# Designing a minibinder against a DUF6664 domain-containing protein

The target is a DUF6664 domain-containing protein from Eubacteriales.

Target sequence: MKEPFKFQTLPERIAALFTEIHSDTAIDLLHNNDEYGQLHQRKGELTERHPFISAVLEGEGPVALSREEHKILTDYLDTATRMEDMERMQLYFRGHTGSFSYLKKIGAL

Starting binder sequence: NDEKKKIIVEIFILAISAADSIFFLSDDELEKREETIFSLVDEVVKLNEEEDDSDDELVDELFYVLAYFFAFFYLFLRRRR

Backbone model:
């Protein structure tokens, strides 16, 4: 028993690993996937050039948007959604490959 | 030892099937699946502790692999809520 069961349930242990796993996934994509890197740069450029995006997403409103600002916000959200989709797919693959590697290591396959 | 392996196989079958059918599971069904997996993991931990030659690395690695599945599930649950 390496880790004491002092105040950590299994869900709490997995939640503590989530930030690490999500961050590692994003870093891996940044280094190894050109599309993700371009999306990351575009997302940063959109928020830097258009401060209203942070006001809309992190503020309590109300915020009125022009037609052009709405298009810019939609572009930002599409960019962020594409990145999140890629992150979810990477987690899916790592879970599947990790499970098969683990089962093979313990002799269950 | 064989009992522990069988339970671990079941854990991953449940996690993989949930991941592969994520778009067809309701939030409640996914959460119940997570609870079932946690119950089976608790059983593995107990069996590991009862063995004369317990293997804490086996359990730690199991948690780490499962964290990928639960991170995947969390991102879907958060988005849908």
């Amino acid at each position: 028993m390496k880790e004491p069961f002092k105040f950590q349930t299994l869900p709490e242990r997995i939640a503590a690993l989530f930030t690490e796993i999500h961050s590692d996934t994003a870093i891996d994509l940044l280094h190894n996937n050109d599309e993700y890197g371009q999306l990351h740069q575009r997302k940063g450029e959109l928020t830097e050039r258009h401060p209203f995006i942070s006001a809309v997403l992190e503020g309590e409103g109300p915020v009125a948007l022009s037609r052009e600002e709405h298009k810019i916000l939609t572009d930002y959200l599409d960019t962020a959604t594409r990145m999140e989709d890629m992150e979810r797919m990477q987690l899916y693959f790592r879970g599947h490959t990790g499970s098969f590697s683990y089962l093979k290591k313990i002799g269950a396959l | 030892n064989d009992e522990k392996k069988k339970i671990i196989v079941e854990i991953f079958i449940l996690a993989i099937s949930a991941a592969d059918s994520i778009f067809f599971l309701s939030d409640d069904e996914l959460e119940k699946r997570e609870e079932t997996i946690f119950s089976l993991v608790d059983e593995v931990v107990k069996l590991n502790e009862e063995e004369d030659d317990s293997d804490d690395e086996l359990v730690d690695e199991l948690f780490y692999v499962l964290a990928y599945f639960f991170a995947f599930f969390y991102l879907f649950l958060r988005r849908r809520r």

No binding was measured, and every structure and outcome described here is a computational prediction.

## The surfaces around target H96 and F18

Round 1 evaluates N48E with F69H, giving a binder predicted to bind more strongly than the starting design. Position 48, in the binder's second helix, makes no lasting contact before or after. In the third helix, F69 lies against target G95, H96 and S99, whereas histidine hydrogen-bonds to the G95 backbone and to S99. A ring with polar atoms plausibly suits this site, although neither mutation is tested alone. Both are carried forward.

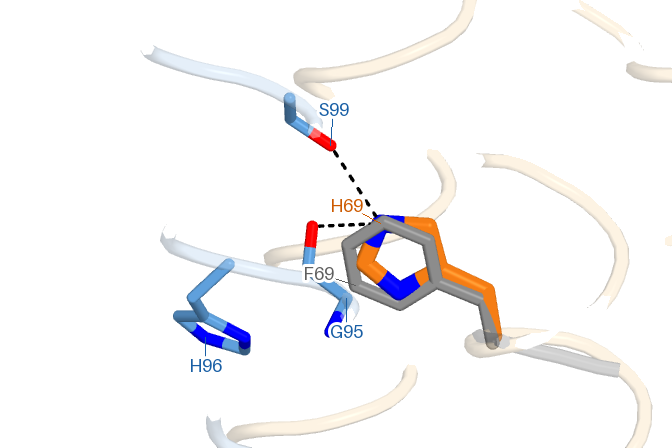
F69H beside target G95, H96 and S99, with the old side chain gray, the new one orange and target residues blue. Each close-up shows one of several predicted models, with close polar atoms joined by dashes; the text follows the consensus of the predictions, so the two can differ.

In round 2, the I16F variant is predicted to associate less readily than the running best. In the first helix, isoleucine touches target H96, and phenylalanine also reaches S99 and F100. However, binder A67 loses target I21 and binder F70 loses target F18, so the rigid ring may disturb the neighboring helix's fit. Isoleucine stays.

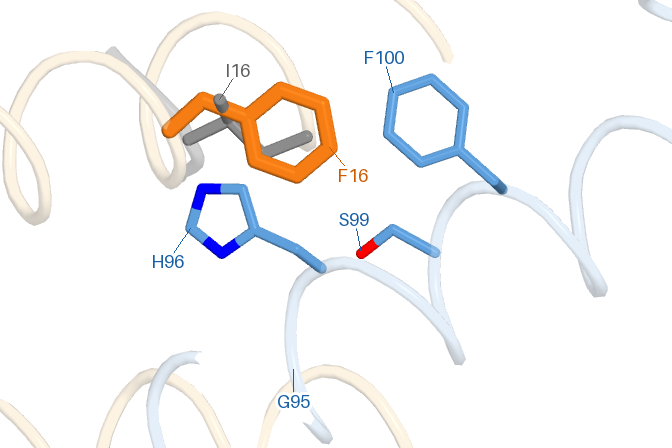
I16F with target G95, H96, S99 and F100.

With A71L in round 3, the binder's predicted hold on the target is stronger. Alanine, in the third helix, reaches target F18 and L91, and leucine extends to I21 and H22 as well. The longer side chain probably fills a largely hydrophobic space that a methyl group leaves open. L71 joins the running best.

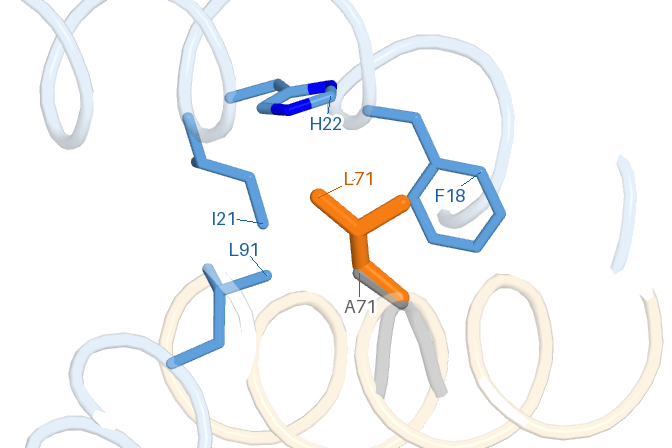
A71L among target F18, I21, H22 and L91.

## The flanks near target L10, D24 and Y102

Round 4 combines F12L, F38P and Y64R, and computationally this binder compares unfavorably with the running best. Shrinking F12 in the first helix gives up target S99 and Y102, leaving L103. Proline at 38, which can distort the second helix, loses target L10, P11 and I14. In the third helix, arginine trades tyrosine's contact with target L17 and hydrogen bond to D24 for salt bridges to E20 and D24. The lost aromatic packing may outweigh that pairing, and the set is dropped.

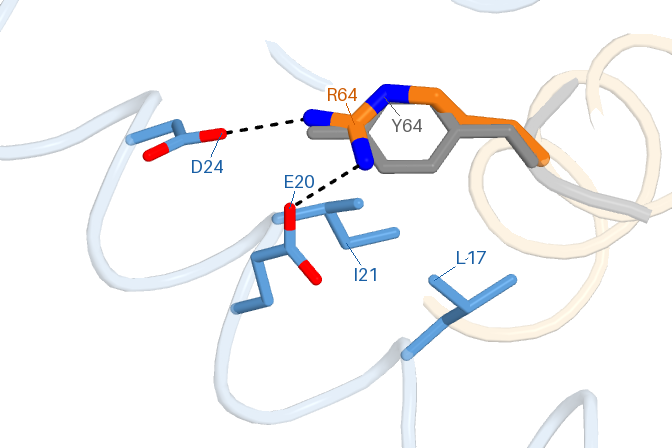
Y64R with target L17, E20, I21 and D24.

Round 5 evaluates E61L with Y68F, and the binder is expected to bind about as strongly as the running best. Both sit in the third helix. Leucine touches target Y102 and K105 but cannot form glutamate's salt bridge to the lysine. Phenylalanine preserves the contacts with target I21, L91 and R94 without tyrosine's hydrogen bond to R94. These polar links appear dispensable when packing remains. Neither mutation is kept.

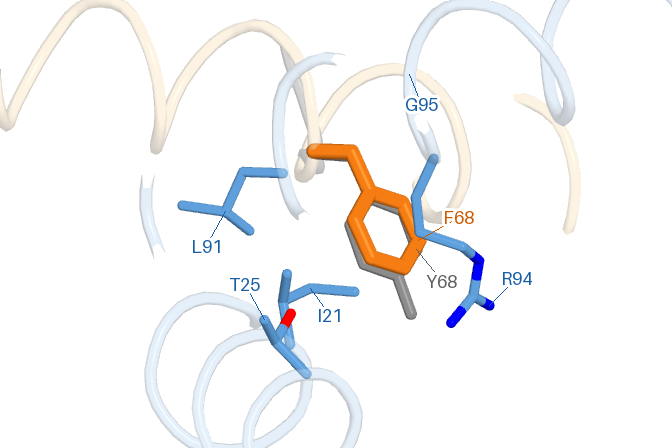
Y68F with target I21, T25, L91, R94 and G95.

In round 6, the variant with F38V, D60A and Y74F is predicted to associate as readily as the running best. Valine retains target L10 and P11 but falls short of I14. In the third helix, D60 only grazes target R13, so alanine has little to lose, and either ring at 74 rests against target F18. The losses seem minor, and the running best stands.

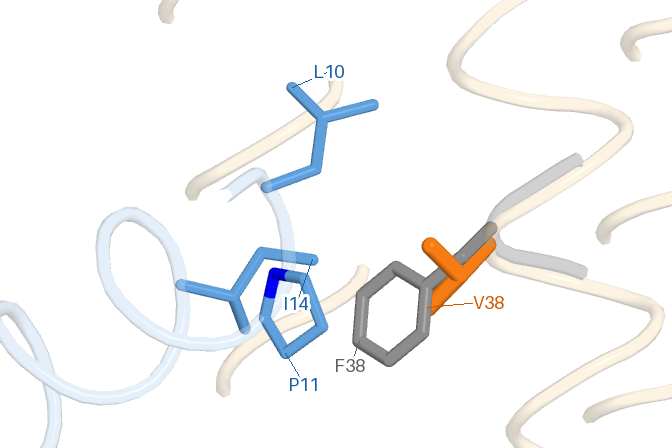
F38V beside target L10, P11 and I14.

With V41I in round 7, the modelled hold on the target is essentially unchanged. Both side chains meet target L10 from the second helix, and the extra carbon finds no new partner. Valine is retained.

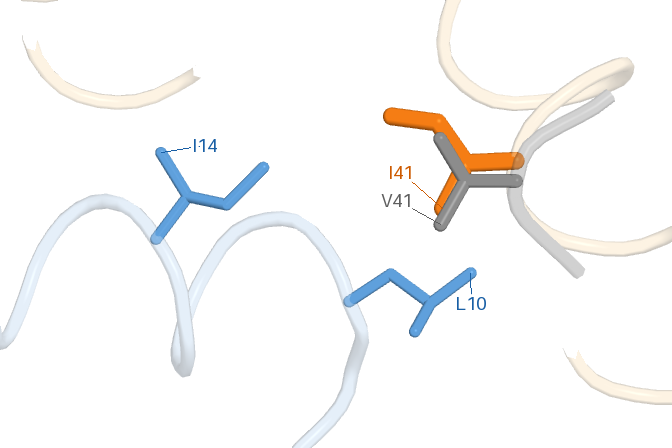
V41I near target L10 and I14.

Round 8 combines F23P, D53E and Y64R, and computationally this binder compares favorably with the running best. Binder positions 23, in the first helix, and 53, in a loop, have no persistent target contact in either form. R64 again pairs with the acidic target residues E20 and D24 while lying against I21, this time with binder F12 and F38 intact. Charge complementarity may help, but so may indirect effects of the other mutations. All three are carried forward.

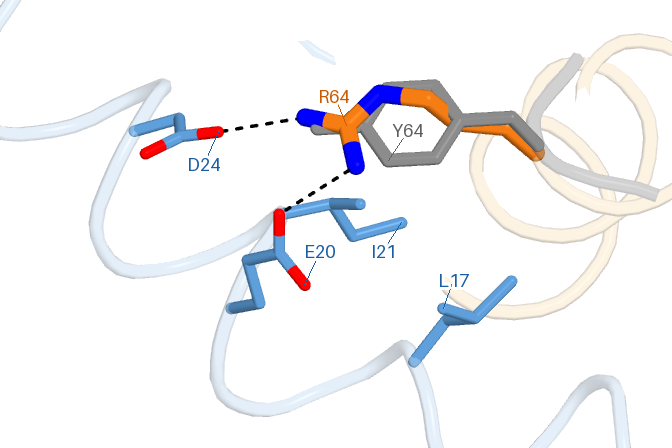
Y64R alongside target L17, E20, I21 and D24.

## Along the binder's third helix

Round 9 evaluates F70I, which is predicted to bind about as strongly as the running best. Isoleucine touches target I14 and F18 just as phenylalanine does, suggesting that this hydrophobic patch does not require a ring. F70 stays.

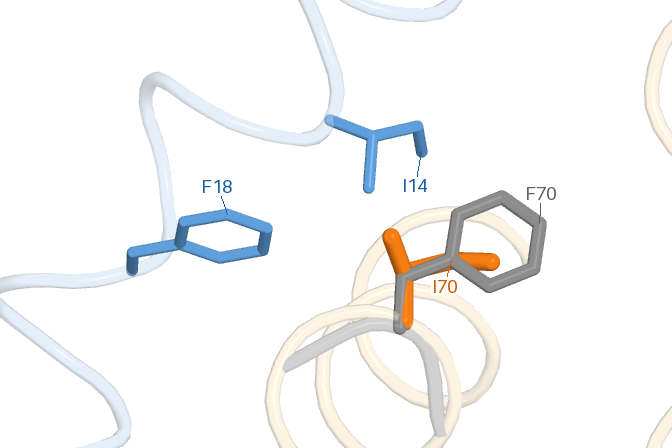
F70I against target I14 and F18.

In round 10, the variant with K5N, D42K and Y68E is expected to associate as readily as the running best. Asparagine, early in the first helix, preserves the hydrogen bond to the backbone of target I106 and also touches A108. Position 42, in the second helix, contacts target L10 with either charge. Glutamate at 68 gives up target L91 but forms a salt bridge with R94, perhaps an even exchange. None is adopted.

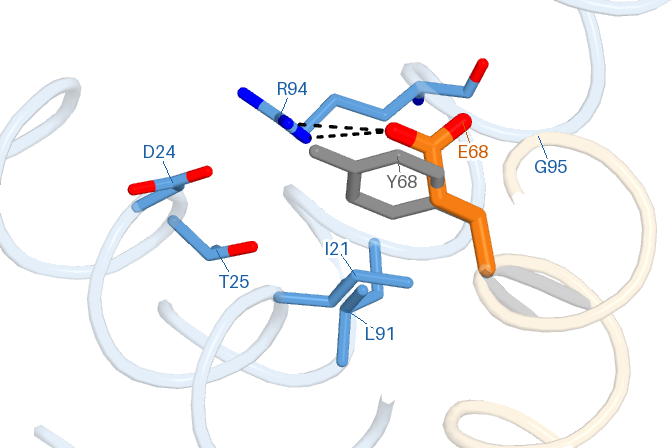
Y68E with target I21, D24, T25, L91, R94 and G95.

With F72H in round 11, the binder's predicted hold is about the same. Histidine keeps phenylalanine's contacts with target R88 and Y92 and adds L91. Unlike the histidine at binder position 69, it gains no hydrogen bond, which may explain why its polarity brings no advantage. F72 remains.

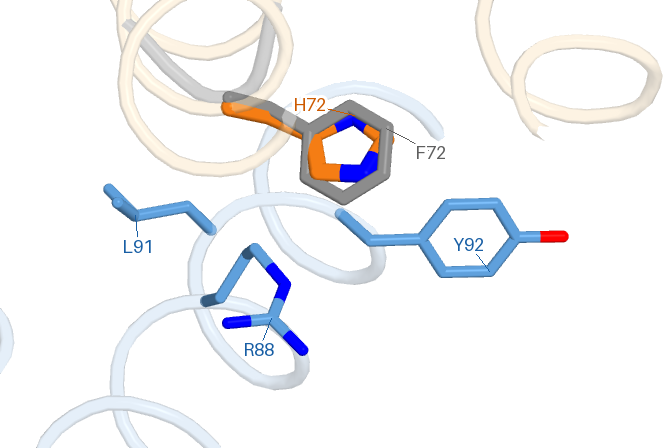
F72H beside target R88, L91 and Y92.

Round 12 introduces R64H, and computationally the binder is comparable to the running best. Histidine touches target L17 but loses I21 and the salt bridges to E20 and D24. Those bridges are therefore apparently optional, which cautions against crediting round 8 to them alone. Arginine is retained.

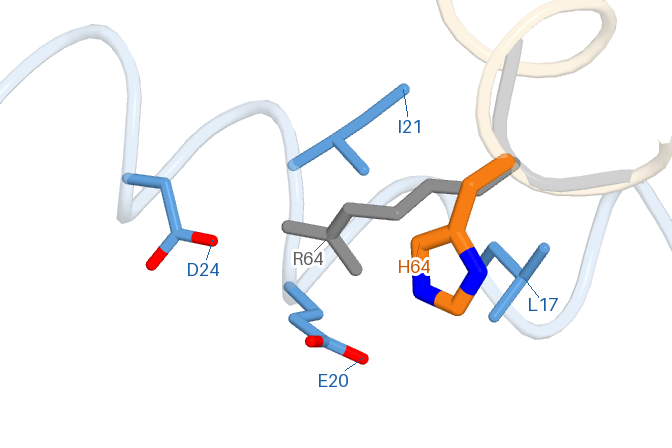
R64H with target L17, E20, I21 and D24.

Round 13 evaluates D20L with L71I, and this binder is predicted to bind far more weakly than the running best. Binder D20, in the first helix, hydrogen-bonds to target Y92 and H96, whereas leucine can form neither bond and merely brushes Y92. Isoleucine at 71 keeps target F18, I21 and L91 but misses H22. Losing the polar anchor is a likely cause, though isoleucine's branching near the backbone may also fit poorly. Both are discarded.

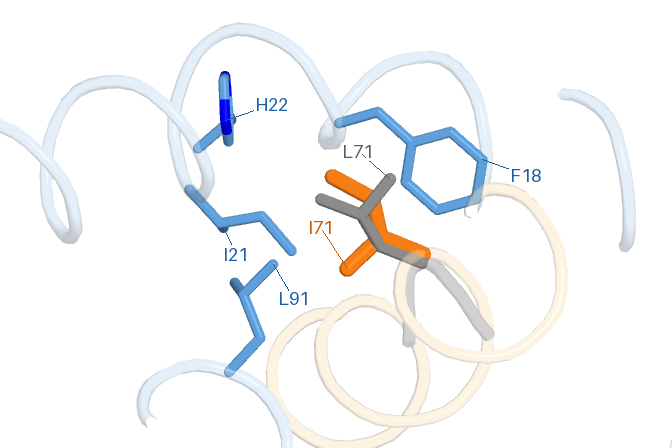
L71I among target F18, I21, H22 and L91.

In round 14, the E61T variant is predicted to associate about as readily as the running best. Threonine stays against target Y102 without the salt bridge to K105. As in round 5, this charge pair appears to contribute little. E61 is left in place.

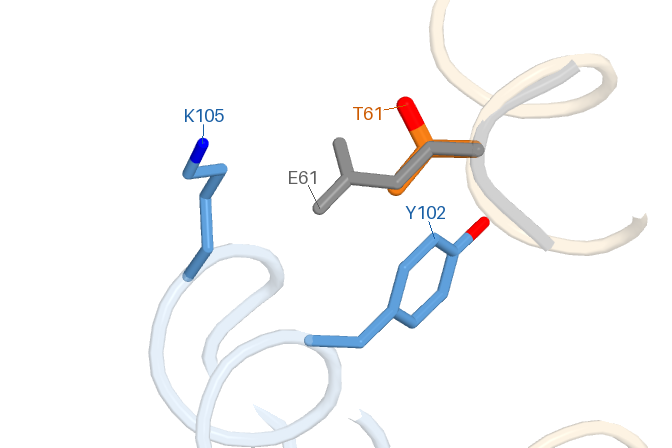
E61T near target Y102 and K105.

## The target's L10–I21 helix and H96–F100 face

With F38W, D42P and Y68E in round 15, the binder's modelled hold is weaker. Tryptophan keeps target L10, P11 and I14, proline still touches L10, and glutamate again pairs with R94, so the contacts do not explain the decline. Since Y68E is tolerated in round 10, suspicion falls on proline straining the second helix or on tryptophan's bulk. The set is dropped.

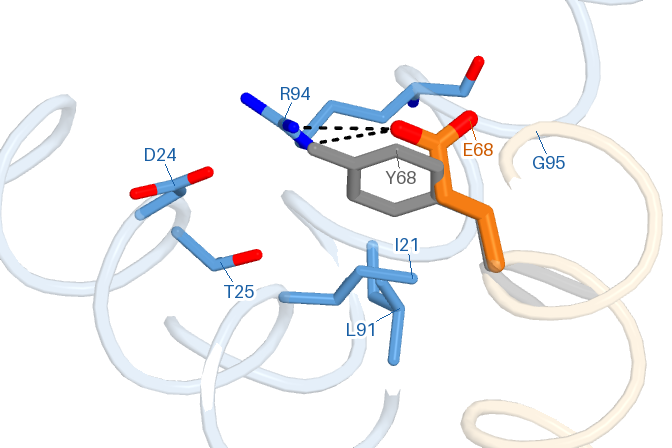
Y68E alongside target I21, D24, T25, L91, R94 and G95.

Round 16 combines A67D and L71A, and computationally this binder compares very unfavorably with the running best. A67, in the third helix, sits against target L17 and F18. Aspartate loses both, instead touching I21 and forming a salt bridge with R13. Alanine at 71 surrenders target I21 and H22, reversing round 3. Placing a charge on a hydrophobic surface while removing nearby bulk probably costs much more than the bridge returns. Neither mutation is kept.

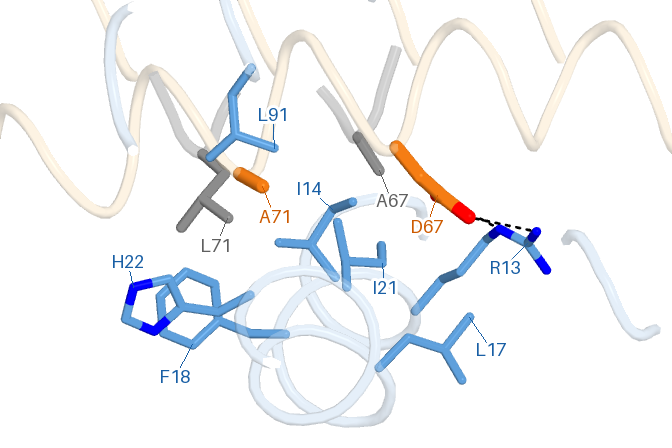
L71A and A67D with target R13, I14, L17, F18, I21, H22 and L91.

Round 17 evaluates A19L with F63A, giving a binder expected to bind far more weakly than the running best. In the first helix, A19 touches target Y92, but leucine does not, and neighboring binder D20 also stops resting against that ring. In the third helix, F63 covers target L10, R13 and I14, which alanine only skims. Crowding at one site and a cavity at the other could each contribute. Both mutations are discarded.

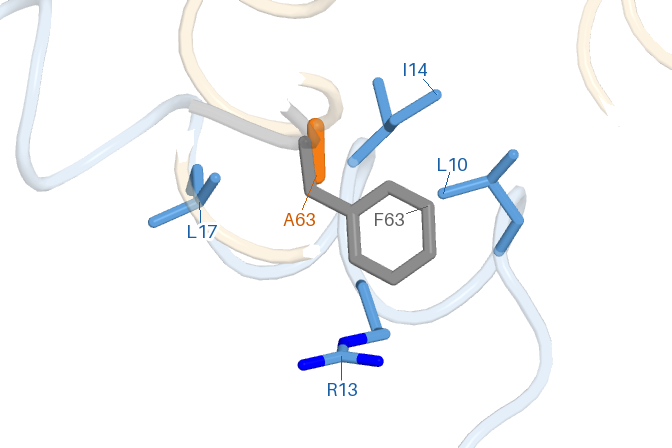
F63A with target L10, R13, I14 and L17.

In round 18, the variant with I16L, F38L and V65T is predicted to associate as readily as the running best. Leucine at 16 keeps target H96 and F100 and adds S99. Phenylalanine reaches the same residues in round 2, so shape may matter more there than reach. Leucine at 38 retains only target P11, while threonine, similar in size to valine, preserves the third helix's contacts with target G98 and S99. The running best stands.

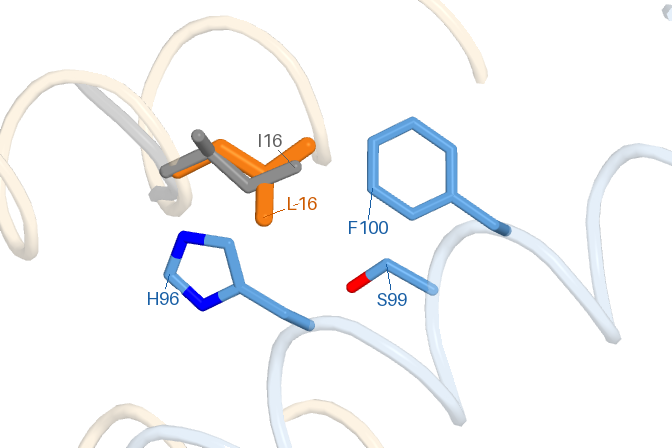
I16L beside target H96, S99 and F100.

## The assembled interface

The best design is that of round 8, carrying F23P, N48E, D53E, Y64R, F69H and A71L. It is predicted to bind far better than the starting design, and its interface is modelled with confidence.

Final binder sequence: NDEKKKIIVEIFILAISAADSIPFLSDDELEKREETIFSLVDEVVKLEEEEDESDDELVDELFRVLAYHFLFFYLFLRRRR

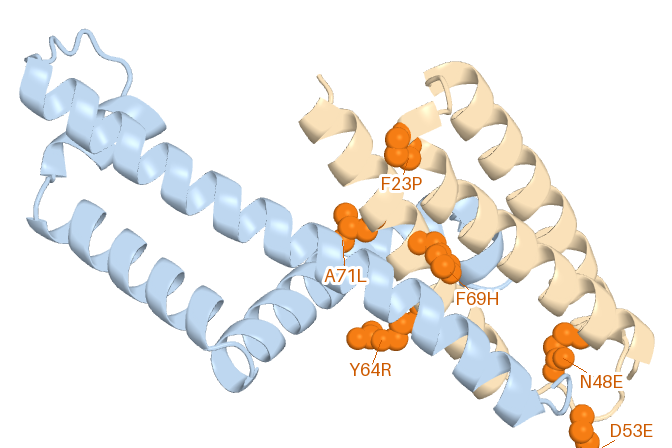
The final complex, with the target pale blue, the binder pale orange and side chains that differ from the start shown as orange spheres.

## What the target wants from a binder

The predictions favor close hydrophobic packing along the target's L10–I21 helix. The clearest evidence is for leucine at binder position 71, among target F18, I21, H22 and L91. Combined mutations also suggest keeping a large hydrophobic residue at 63, a small nonpolar one at 67, and phenylalanine at 12, against target S99, Y102 and L103.

Around target Y92–S99, the predictions favor well-placed hydrogen bonds, from binder D20 to Y92 and H96 and from binder H69 to G95 and S99, although neither position is varied alone. Nearby, alanine suits binder position 19, and a medium aliphatic side chain suits 16. Arginine at binder position 64 complements target E20 and D24, but histidine serves about as well. Binder positions 41, 61, 68, 70 and 72 tolerate the alternatives tried in at least one setting, and 38 accepts smaller hydrophobic residues.

The predictions argue against phenylalanine at binder position 16 and, on evidence from combined mutations, against charge at 67, leucine at 19 or 20, alanine at 63 and proline at 38 or 42. Added contacts or salt bridges alone are no reliable sign of stronger predicted binding.